# Designing a minibinder against a NifB/NifX family protein

The target was a NifB/NifX family molybdenum-iron cluster-binding protein from Sulfurovum, possibly a single domain of it. The site lay mainly in its C-terminal region, on a helix and the neighbouring strands and loops.

Target sequence: MRVVIPVKNRTDVFHDNMFKAPLFAVYTIDHIEPNVYCTCIDIINNPYSSPDDISPEHFENHGICDPESCTMEHITEHYILSHRMKSCDYVLADHFCANMTKALQEKGVAIYKISPFLHSPDIAIKNFILGVSLASKLQHIHFRT

Starting binder, 63 residues in four helices: SLEEIFKKRMKEIAKEYLSPEQLEEFEKALNEFIDILGFSDEDLAAMIEWLDEDGGKLYIFFQ

Backbone model:
């Protein structure tokens, strides 16, 4: 299983809108009994991050991402970014908009909301694995598609 | 311990959504995965705050 986490750096989760994150860390999660192993296998640069790397201003560096008010160009940027994540099963992110959600869904990538209290990729992944594992046990009892 | 507090909070929230039989399975799974994942006290404190802040969004696990 592969997950993507928006990060400020190798150790710190990026909690603002993930479209603006400087980096995306890619992890593999392998359940080899009795243990779970998490390995960072890639770091993806975001061409749409930081206004310091591109033109002066884009919605005052805050990027308001509303499908009703966004240009086709902005929507396309979300699809281009999501395409770089198409090999992953999940994105673990604190903030994201409808454009990102739609773009990821079209790539078959699910998005898992993480709490602002989960500061490191390590704890975010542990929280996710715990949640998915508990959900799997409950799905067995209460059948859903 | 923080681990016991976390387990208790998880079970209290799950009780609102699970039958007694389902809750027994949930407790067993919770104990198993906590042991496998190995949470520090700092991790557990963050997880407890997550439960308190988000109101036990355990149902999100089934989305």
């Amino acid at each position: 299983m592969r997950v993507v986490i928006p990060v400020k750096n190798r150790t710190d989760v990026f909690h603002d809108n993930m479209f603006k994150a400087p980096l995306f860390a890619v992890y593999t999660i392998d359940h080899i009994e009795p243990n779970v192993y998490c390995t960072c296998i890639d770091i993806i640069n975001n061409p749409y991050s930081s206004p310091d790397d591109i033109s002066p201003e884009h919605f005052e560096n805050h990027g308001i991402c509303d499908p009703e008010s966004c240009t086709m160009e902005h929507i396309t940027e979300h699809y281009i970014l999501s395409h770089r994540m198409k090999s992953c099963d999940y994105v673990l992110a604190d903030h994201f908009c409808a454009n990102m959600t739609k773009a990821l869904q079209e790539k078959g990538v699910a998005i898992y909301k993480i709490s602002p209290f989960l500061h490191s990729p390590d704890i975010a992944i542990k929280n996710f694995i715990l949640g998915v594992s508990l959900a799997s046990k409950l799905q067995h009892i209460h059948f859903r598609t | 311990s923080l681990e016991e507090i976390f387990k208790k909070r998880m079970k209290e929230i799950a009780k609102e959504y699970l039958s007694p039989e389902q809750l027994e399975e949930f407790e067993k799974a919770l104990n198993e995965f906590i042991d496998i994942l190995g949470f520090s006290d700092e991790d557990l404190a963050a997880m407890i705050e997550w439960l308190d802040e988000d109101g036990g969004k355990l149902y999100i696990f089934f989305q």

All structures and binding effects described here were computed, and none is an experimental finding. Each round placed mutations in the baseline, the best binder so far, and was judged against it. Mutations came in groups, so an outcome belongs to the whole group. Below, residues are the binder's unless marked as the target's.

## Helix 2, the following loop and the aromatic contacts

In round 1, owing to Leu37 to Asn, Phe39 to Leu and Phe62 to Ile, the complex was predicted to weaken. Leu37 of helix 2 had packed against target Ile129 and Leu130, Phe39 in the next loop against target Ile123 and Lys126, and Phe62 of helix 4 against target Leu138. The variant could not be placed reliably, so its contacts were unknown. Polar asparagine was plausibly a poor partner for two aliphatic side chains.

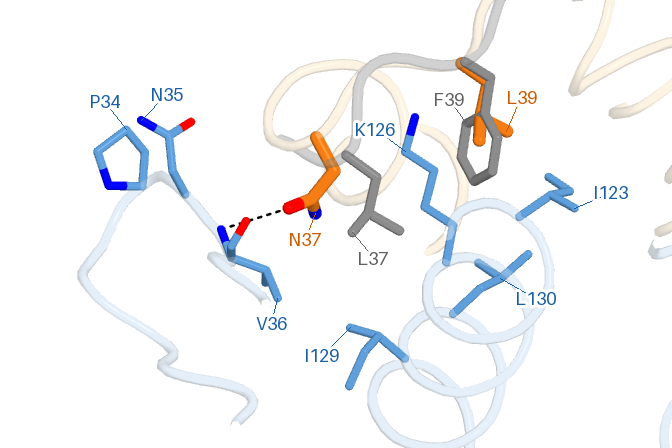
Leu37 to Asn and Phe39 to Leu near target Ile123, Lys126, Ile129 and Leu130, with old side chains in gray, new ones in orange and target residues in blue. Throughout, dashed lines are the polar contacts of just the one model drawn; the discussion ignores those that don't recur across predictions.

In round 2, the substitutions Phe39 to His and Ala46 to Arg reduced predicted affinity. No dependable pose emerged. Histidine kept a ring but offered a smaller, more polar surface to target Ile123 and Lys126. Arginine added bulk and charge in helix 3, where alanine had only grazed target Phe117.

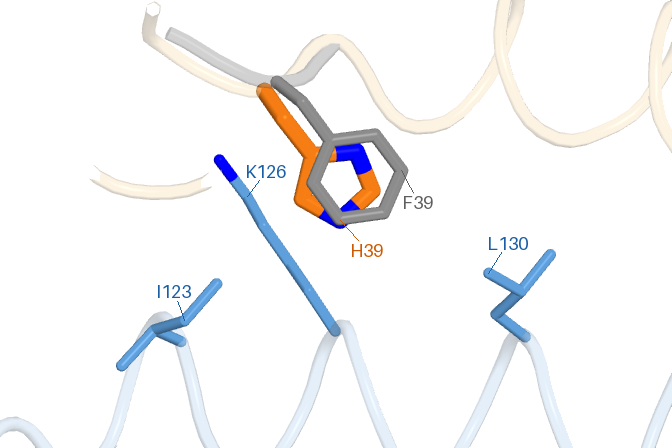
Phe39 to His, laid onto the earlier design's pose, with target Ile123, Lys126 and Leu130.

Introducing Phe26 to Met and Phe62 to Tyr in round 3 left predicted affinity essentially unchanged. Phe26 of helix 2 had rested on target Leu134, which methionine only brushed, while Tyr62 held no lasting contact. New packing by Leu37 on target Lys126 and Tyr59 on target Lys113 may have compensated. The starting design was kept.

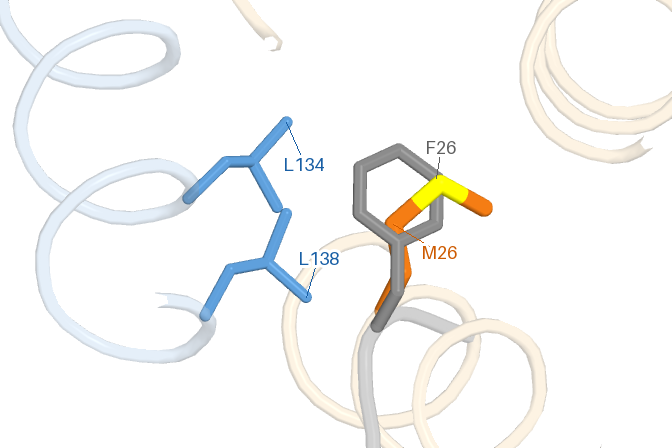
Phe26 to Met beside target Leu134 and Leu138.

In round 4, Leu18 to Met, Asp43 to Leu and Phe61 to Ser appeared to compromise modelled binding. The variant's placement was uncertain. Leucine could not keep the salt bridge from Asp43 to target Lys126, and serine lacked the ring that Phe61 had laid across target Tyr112, Gly131 and Ala135. Either loss could have mattered, whereas Leu18, in a loop, had hardly reached target Leu138.

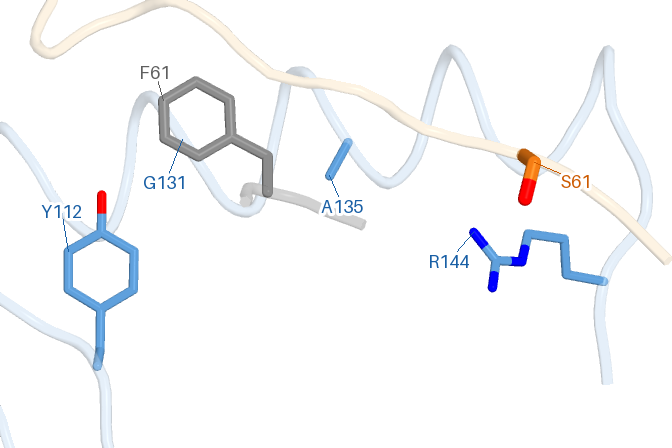
Phe61 to Ser, laid onto the earlier design's pose, with target Tyr112, Gly131 and Ala135.

The expected effect on affinity of round 5, Ile36 to Met, Phe39 to Gln and Phe61 to Trp, was detrimental. There was no trustworthy pose to inspect. Ile36 had touched target Asn35 and Val36. Glutamine made the loop contact at position 39 polar, and tryptophan may have been too large for the space Phe61 had filled.

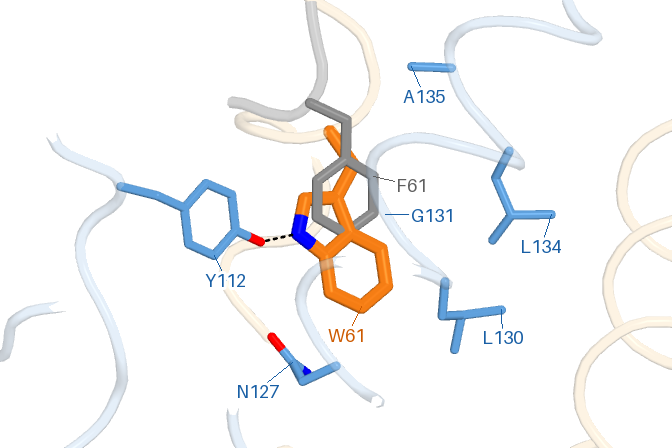
Phe61 to Trp among target Tyr112, Gly131, Leu134 and Ala135.

The round 6 variant carried Glu25 to Gln, Ala29 to Glu and Ala46 to Met, and its predicted affinity fell below the baseline's. In helix 2, Glu25 had packed on target Ile141 and Ala29 on target Lys137. A glutamate beside that lysine might seem attractive, but the binding geometry was unresolved, and the old contacts did not explain the loss.

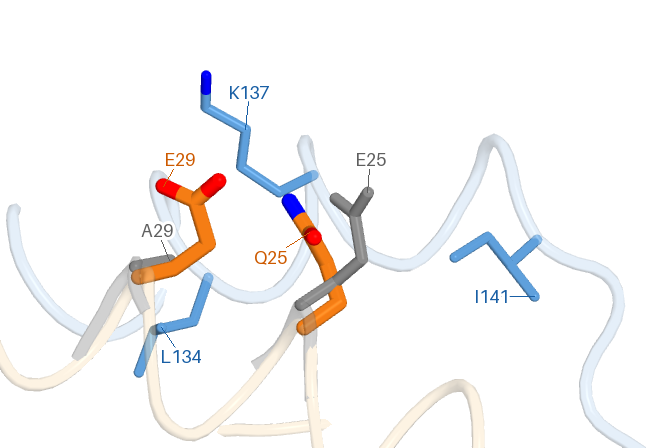
Ala29 to Glu and Glu25 to Gln near target Leu134, Lys137 and Ile141.

In round 7, owing to Met10 to Leu and Phe39 to Gly, the modelled complex weakened. It had no well-defined arrangement. Met10 of helix 1 had only skimmed target Leu134, making position 39 the likelier cause. Glycine removed the side chain that had met target Ile123 and Lys126, and probably loosened the loop.

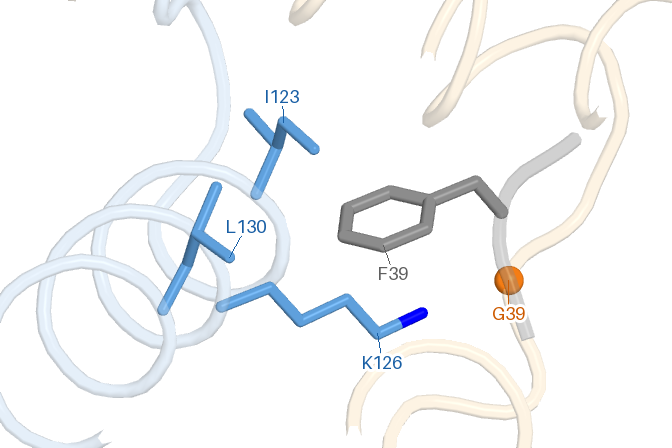
Phe39 to Gly near target Ile123, Lys126 and Leu130.

## Helices 3 and 4 and the surrounding contacts

In round 8, the substitutions Trp50 to Glu, Phe61 to Met and Phe62 to Tyr were roughly neutral for predicted affinity. Glu50, in helix 3, packed on target Ser115 as tryptophan had, suggesting that the large ring was dispensable. Met61 lay against target Gly131 and Leu134, still a nonpolar contact, while Tyr62 grazed target Ala135. Elsewhere, Ala46 gained packing on target Phe117 and Asp43 lost its salt bridge. The baseline did not change.

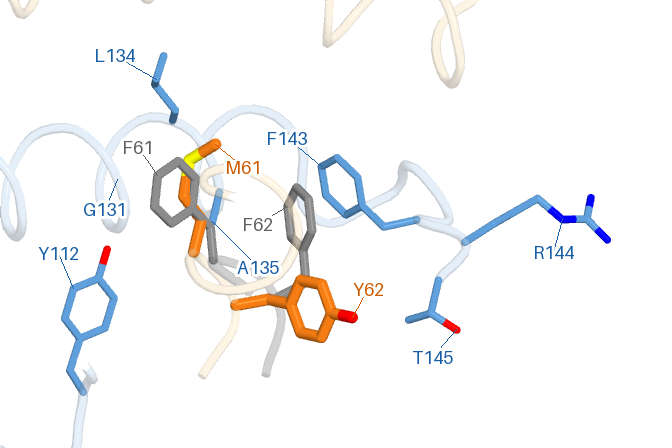
Phe61 to Met and Phe62 to Tyr near target Tyr112, Gly131, Leu134 and Ala135.

Introducing Phe6 to Glu, Leu30 to Ser and Phe61 to Asp in round 9 decreased predicted affinity. Phe6 of helix 1 had covered target Leu130, Leu30 had covered target Leu134, and Phe61 had sat over target Gly131 and Ala135. No convincing pose was found, as might be expected when polar groups must shed water to face a greasy helix.

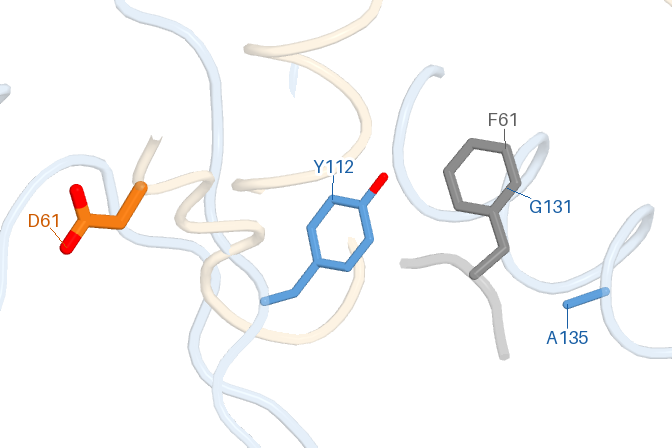
Phe61 to Asp, laid onto the earlier design's pose, with target Tyr112, Gly131 and Ala135.

In round 10, Glu25 to Asp, Leu37 to Met and Asp43 to Gly appeared to impair computed binding. The variant's position on the target was unclear. The first two changes were conservative, though they altered the shapes facing target Ile141, Ile129 and Leu130. Glycine removed the charge that had paired with target Lys126 and may have destabilized helix 3.

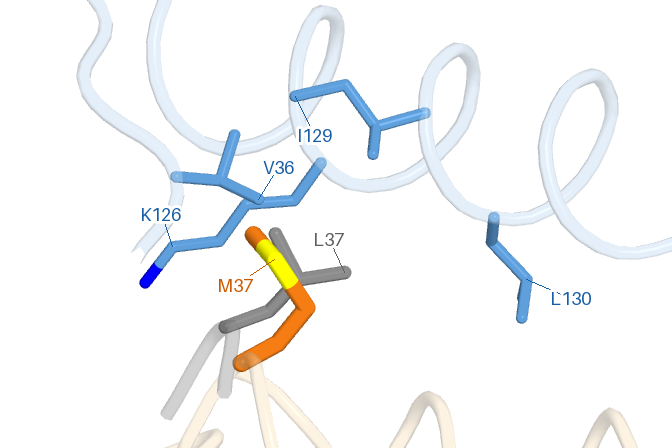
Leu37 to Met near target Val36, Lys126, Ile129 and Leu130.

The predicted effect on affinity of round 11, Leu30 to Trp and Trp50 to Tyr, was unfavorable. This variant also lacked a reliable pose. Tryptophan may have crowded the place where Leu30 had met target Leu134, so hydrophobicity alone was perhaps insufficient there. The effect of tyrosine beside target Ser115 could not be separated out.

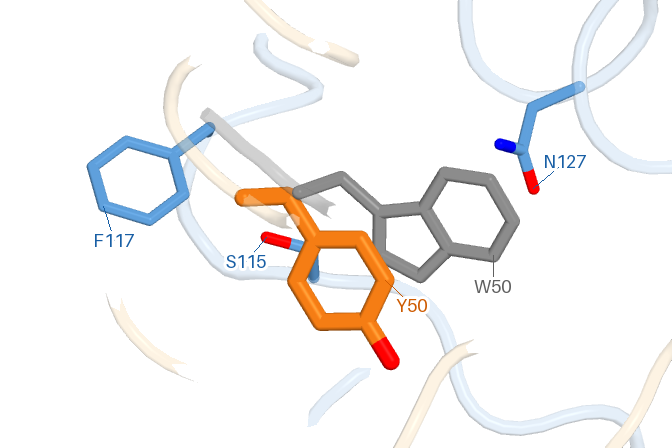
Trp50 to Tyr, laid onto the earlier design's pose, with target Ser115, Phe117 and Asn127.

The round 12 variant carried Trp50 to Asp and Lys57 to Pro, and its predicted affinity rose far above the baseline's. Where tryptophan had merely packed on target Ser115, Asp50 hydrogen-bonded to it and touched target Leu118. Lys57 of helix 4 had held no persistent contact, but the compact proline ring settled against target Asn127 and Leu130.

The pose also shifted. Glu25 traded packing on target Ile141 for a hydrogen bond to target His140, Ala29 moved from target Lys137 to Leu138, and Phe33 reached target Leu134. A short polar anchor and a new nonpolar contact may together have reseated the binder. Both mutations entered the baseline.

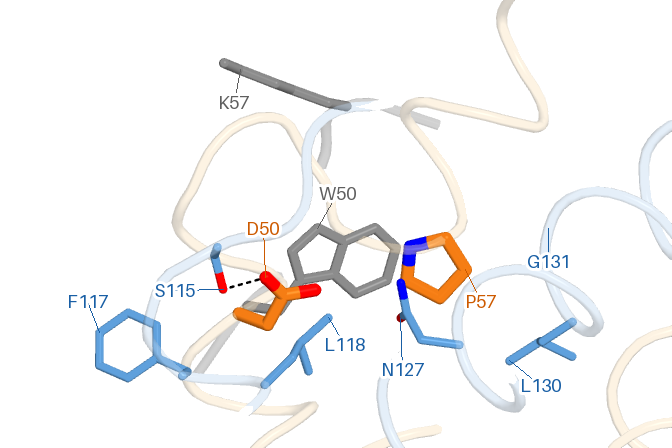
Trp50 to Asp and Lys57 to Pro with target Ser115, Leu118, Asn127 and Leu130.

In round 13, owing to Phe33 to Glu, Met47 to Phe and Glu49 to Ser, the complex was predicted to strengthen. Glu33 of helix 2 kept phenylalanine's packing on target Ser133, Leu134 and Lys137 and added a salt bridge to the lysine, a sensible match for a partly polar patch. In helix 3, Met47 had touched target Ile123 and Asn127, whereas the broader Phe47 met target Leu118, Lys126 and Asn127. Ser49 stayed against target Phe117. Although Gly38 lost its backbone hydrogen bond to target Lys126, this variant became the baseline.

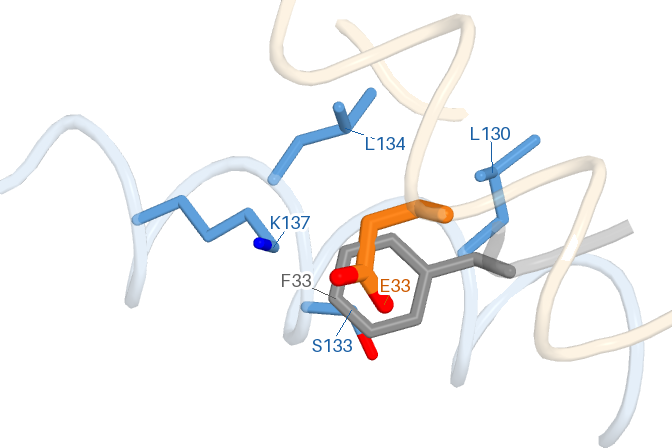
Phe33 to Glu with target Ser133, Leu134 and Lys137.

## The target's strand and loops around Ser115 and Phe143

In round 14, the substitutions Asp43 to Glu, Asp50 to Trp and Phe61 to Met sharply reduced predicted affinity. Glu43 preserved the salt bridge to target Lys126. Trp50 packed broadly on target Ile114, Ser115, Leu118 and Asn127, but gave up aspartate's hydrogen bonds to the side chain and backbone of target Ser115. Phe61 had by now spanned target Leu134, Ala135, Leu138 and Phe143, of which methionine retained only Leu134. Methionine had been tolerated in round 8, but the shifted pose may have demanded more of this position.

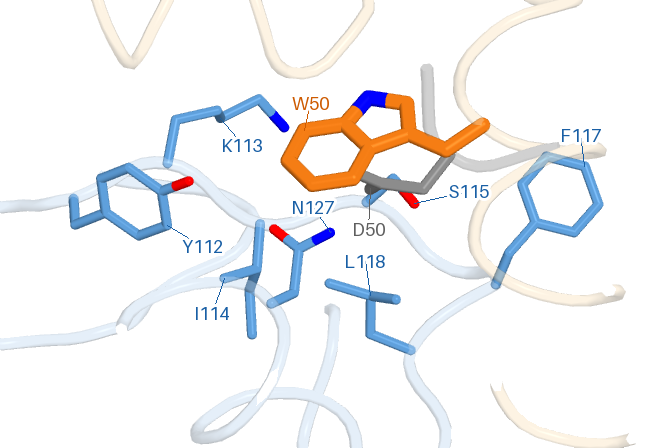
Asp50 to Trp with target Ile114, Ser115, Leu118 and Asn127.

Introducing Glu25 to Lys and Asp50 to Tyr in round 15 greatly decreased predicted affinity. Glu25 had only brushed target Leu138 and Ile141 in this baseline, and lysine found no stable partner. Tyr50 lay on target Ser115, Pro116 and Phe117 without aspartate's hydrogen bonds. Taken with round 14, this suggested that aromatic packing could not replace the polar anchor.

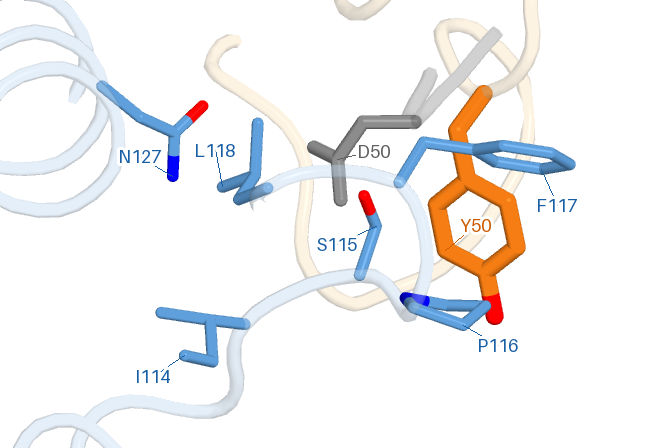
Asp50 to Tyr with target Ser115, Pro116 and Phe117.

In round 16, Gly56 to Tyr and Phe61 to Ile appeared to weaken modelled binding. The backbone of Gly56, in the loop before helix 4, had hydrogen-bonded to target Tyr112. Tyrosine lost that bond and scarcely touched the same residue, perhaps because the loop needed glycine's flexibility. Ile61 kept only target Ala135 from the patch that phenylalanine had covered.

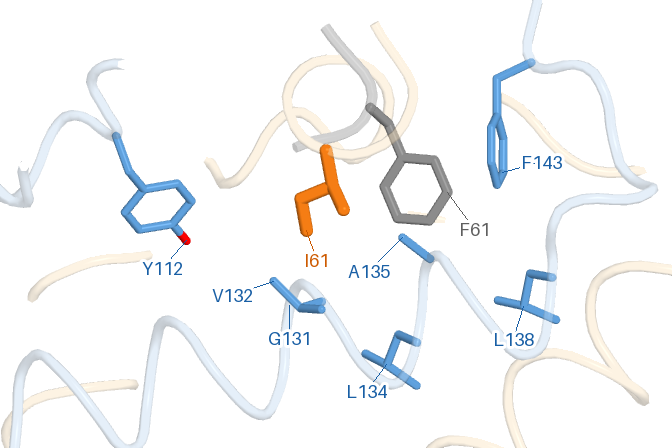
Phe61 to Ile near target Leu134, Ala135, Leu138 and Phe143.

The expected effect on affinity of round 17, Ser49 to Lys and Ile60 to Phe, was beneficial. Lys49 packed on target Phe117, as serine had. In helix 4, Ile60 had touched target Tyr90, Tyr112 and Gly131, and Phe60 kept these while extending to target Phe128, Val132 and Ala135. Fuller occupation of this aromatic-lined pocket was the likelier source of the gain. Asp54 also acquired a hydrogen bond to the backbone of target Ser115. Both mutations were carried forward.

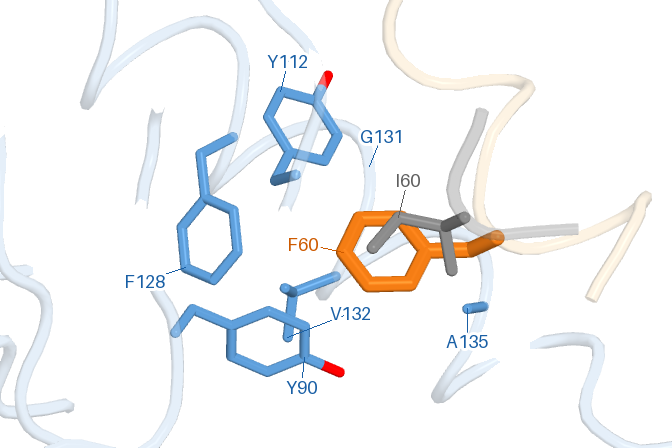
Ile60 to Phe among target Tyr90, Tyr112, Phe128, Gly131, Val132 and Ala135.

The round 18 variant carried Met10 to Leu, Glu25 to Phe and Asp54 to Ser, and its predicted affinity dropped far below the baseline's. Asp54 of helix 3 had formed a salt bridge with target Lys113 besides bonding to target Ser115, and serine maintained neither. Phe25 exchanged a hydrogen bond to target His140 for packing on target Leu138 and Ile141. Leu10 lost methionine's faint contact, and Ala14 and Tyr17 came away from target Phe143. The new nonpolar contact apparently could not offset these losses.

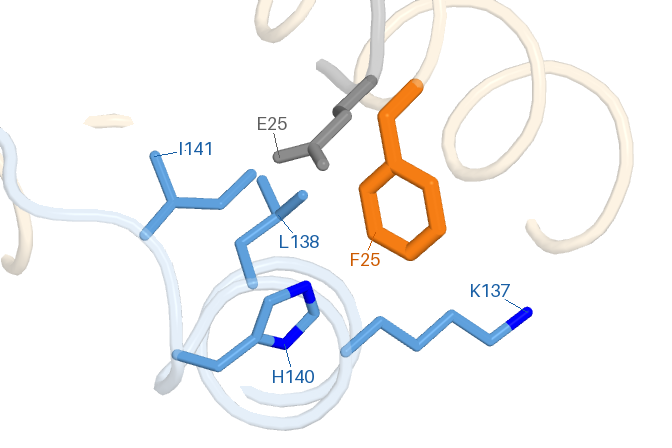
Glu25 to Phe near target Leu138, His140 and Ile141.

In round 19, owing to Leu37 to Ala, Phe39 to Val and Lys49 to Leu, the complex was predicted to weaken greatly. No credible pose remained. Leu37 had packed on target Ile129 and Leu130, and Phe39 on target Lys126 and Leu130, so shrinking both probably left that stretch of helix poorly covered. The contribution of Leu49, replacing a contact with target Phe117, was unknown.

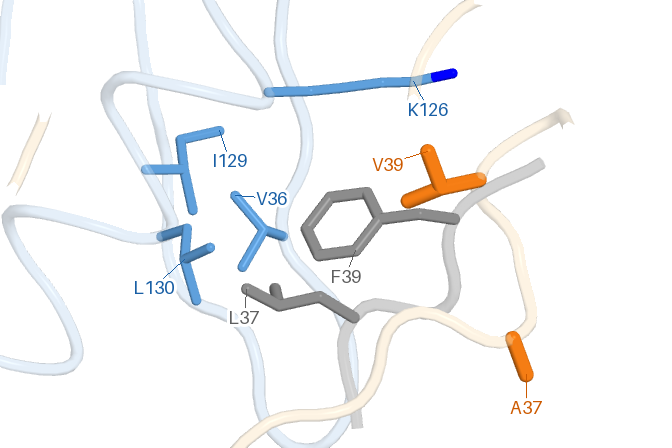
Leu37 to Ala and Phe39 to Val, laid onto the earlier design's pose, with target Lys126, Ile129 and Leu130.

## The interface as a whole

The best design came from round 17. It was predicted to bind far better than the start, with a confidently modelled interface, and differed by Phe33 to Glu, Met47 to Phe, Glu49 to Lys, Trp50 to Asp, Lys57 to Pro and Ile60 to Phe.

Final binder: SLEEIFKKRMKEIAKEYLSPEQLEEFEKALNEEIDILGFSDEDLAAFIKDLDEDGGPLYFFFQ

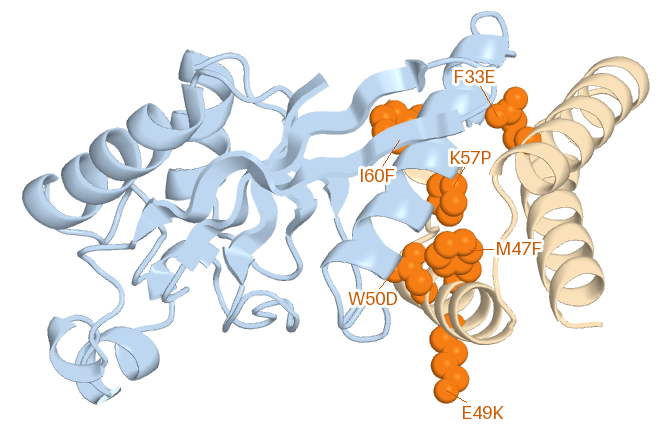
The final complex, with the target in pale blue, the binder in pale orange and side chains that differ from the start as orange spheres.

The predictions favored well-fitted nonpolar side chains along the target helix, though no mutation was tested alone. Phe60 filled the pocket by target Tyr90, Tyr112 and Phe128, and Phe61 spanned target Leu134 to Phe143. Phe6, Leu37, Phe39 and Pro57 surrounded target Leu130, while Leu30 met target Leu134 and Phe47 reached target Leu118 and Asn127.

Around this core, the predictions favored acidic partners: Asp50 for target Ser115, Asp54 for target Lys113 and Ser115, Asp43 for target Lys126, Glu33 for target Lys137 and Glu25 for target His140. Glycine suited the loop at position 56, while position 49 accommodated quite different polar side chains.

The changes to avoid, by these predictions, were replacing Leu37 or Phe39, making the nonpolar core polar, altering the size of Leu30 or Phe61, and trading the polar anchors at positions 50 and 54 for aromatic bulk or a small neutral side chain, respectively.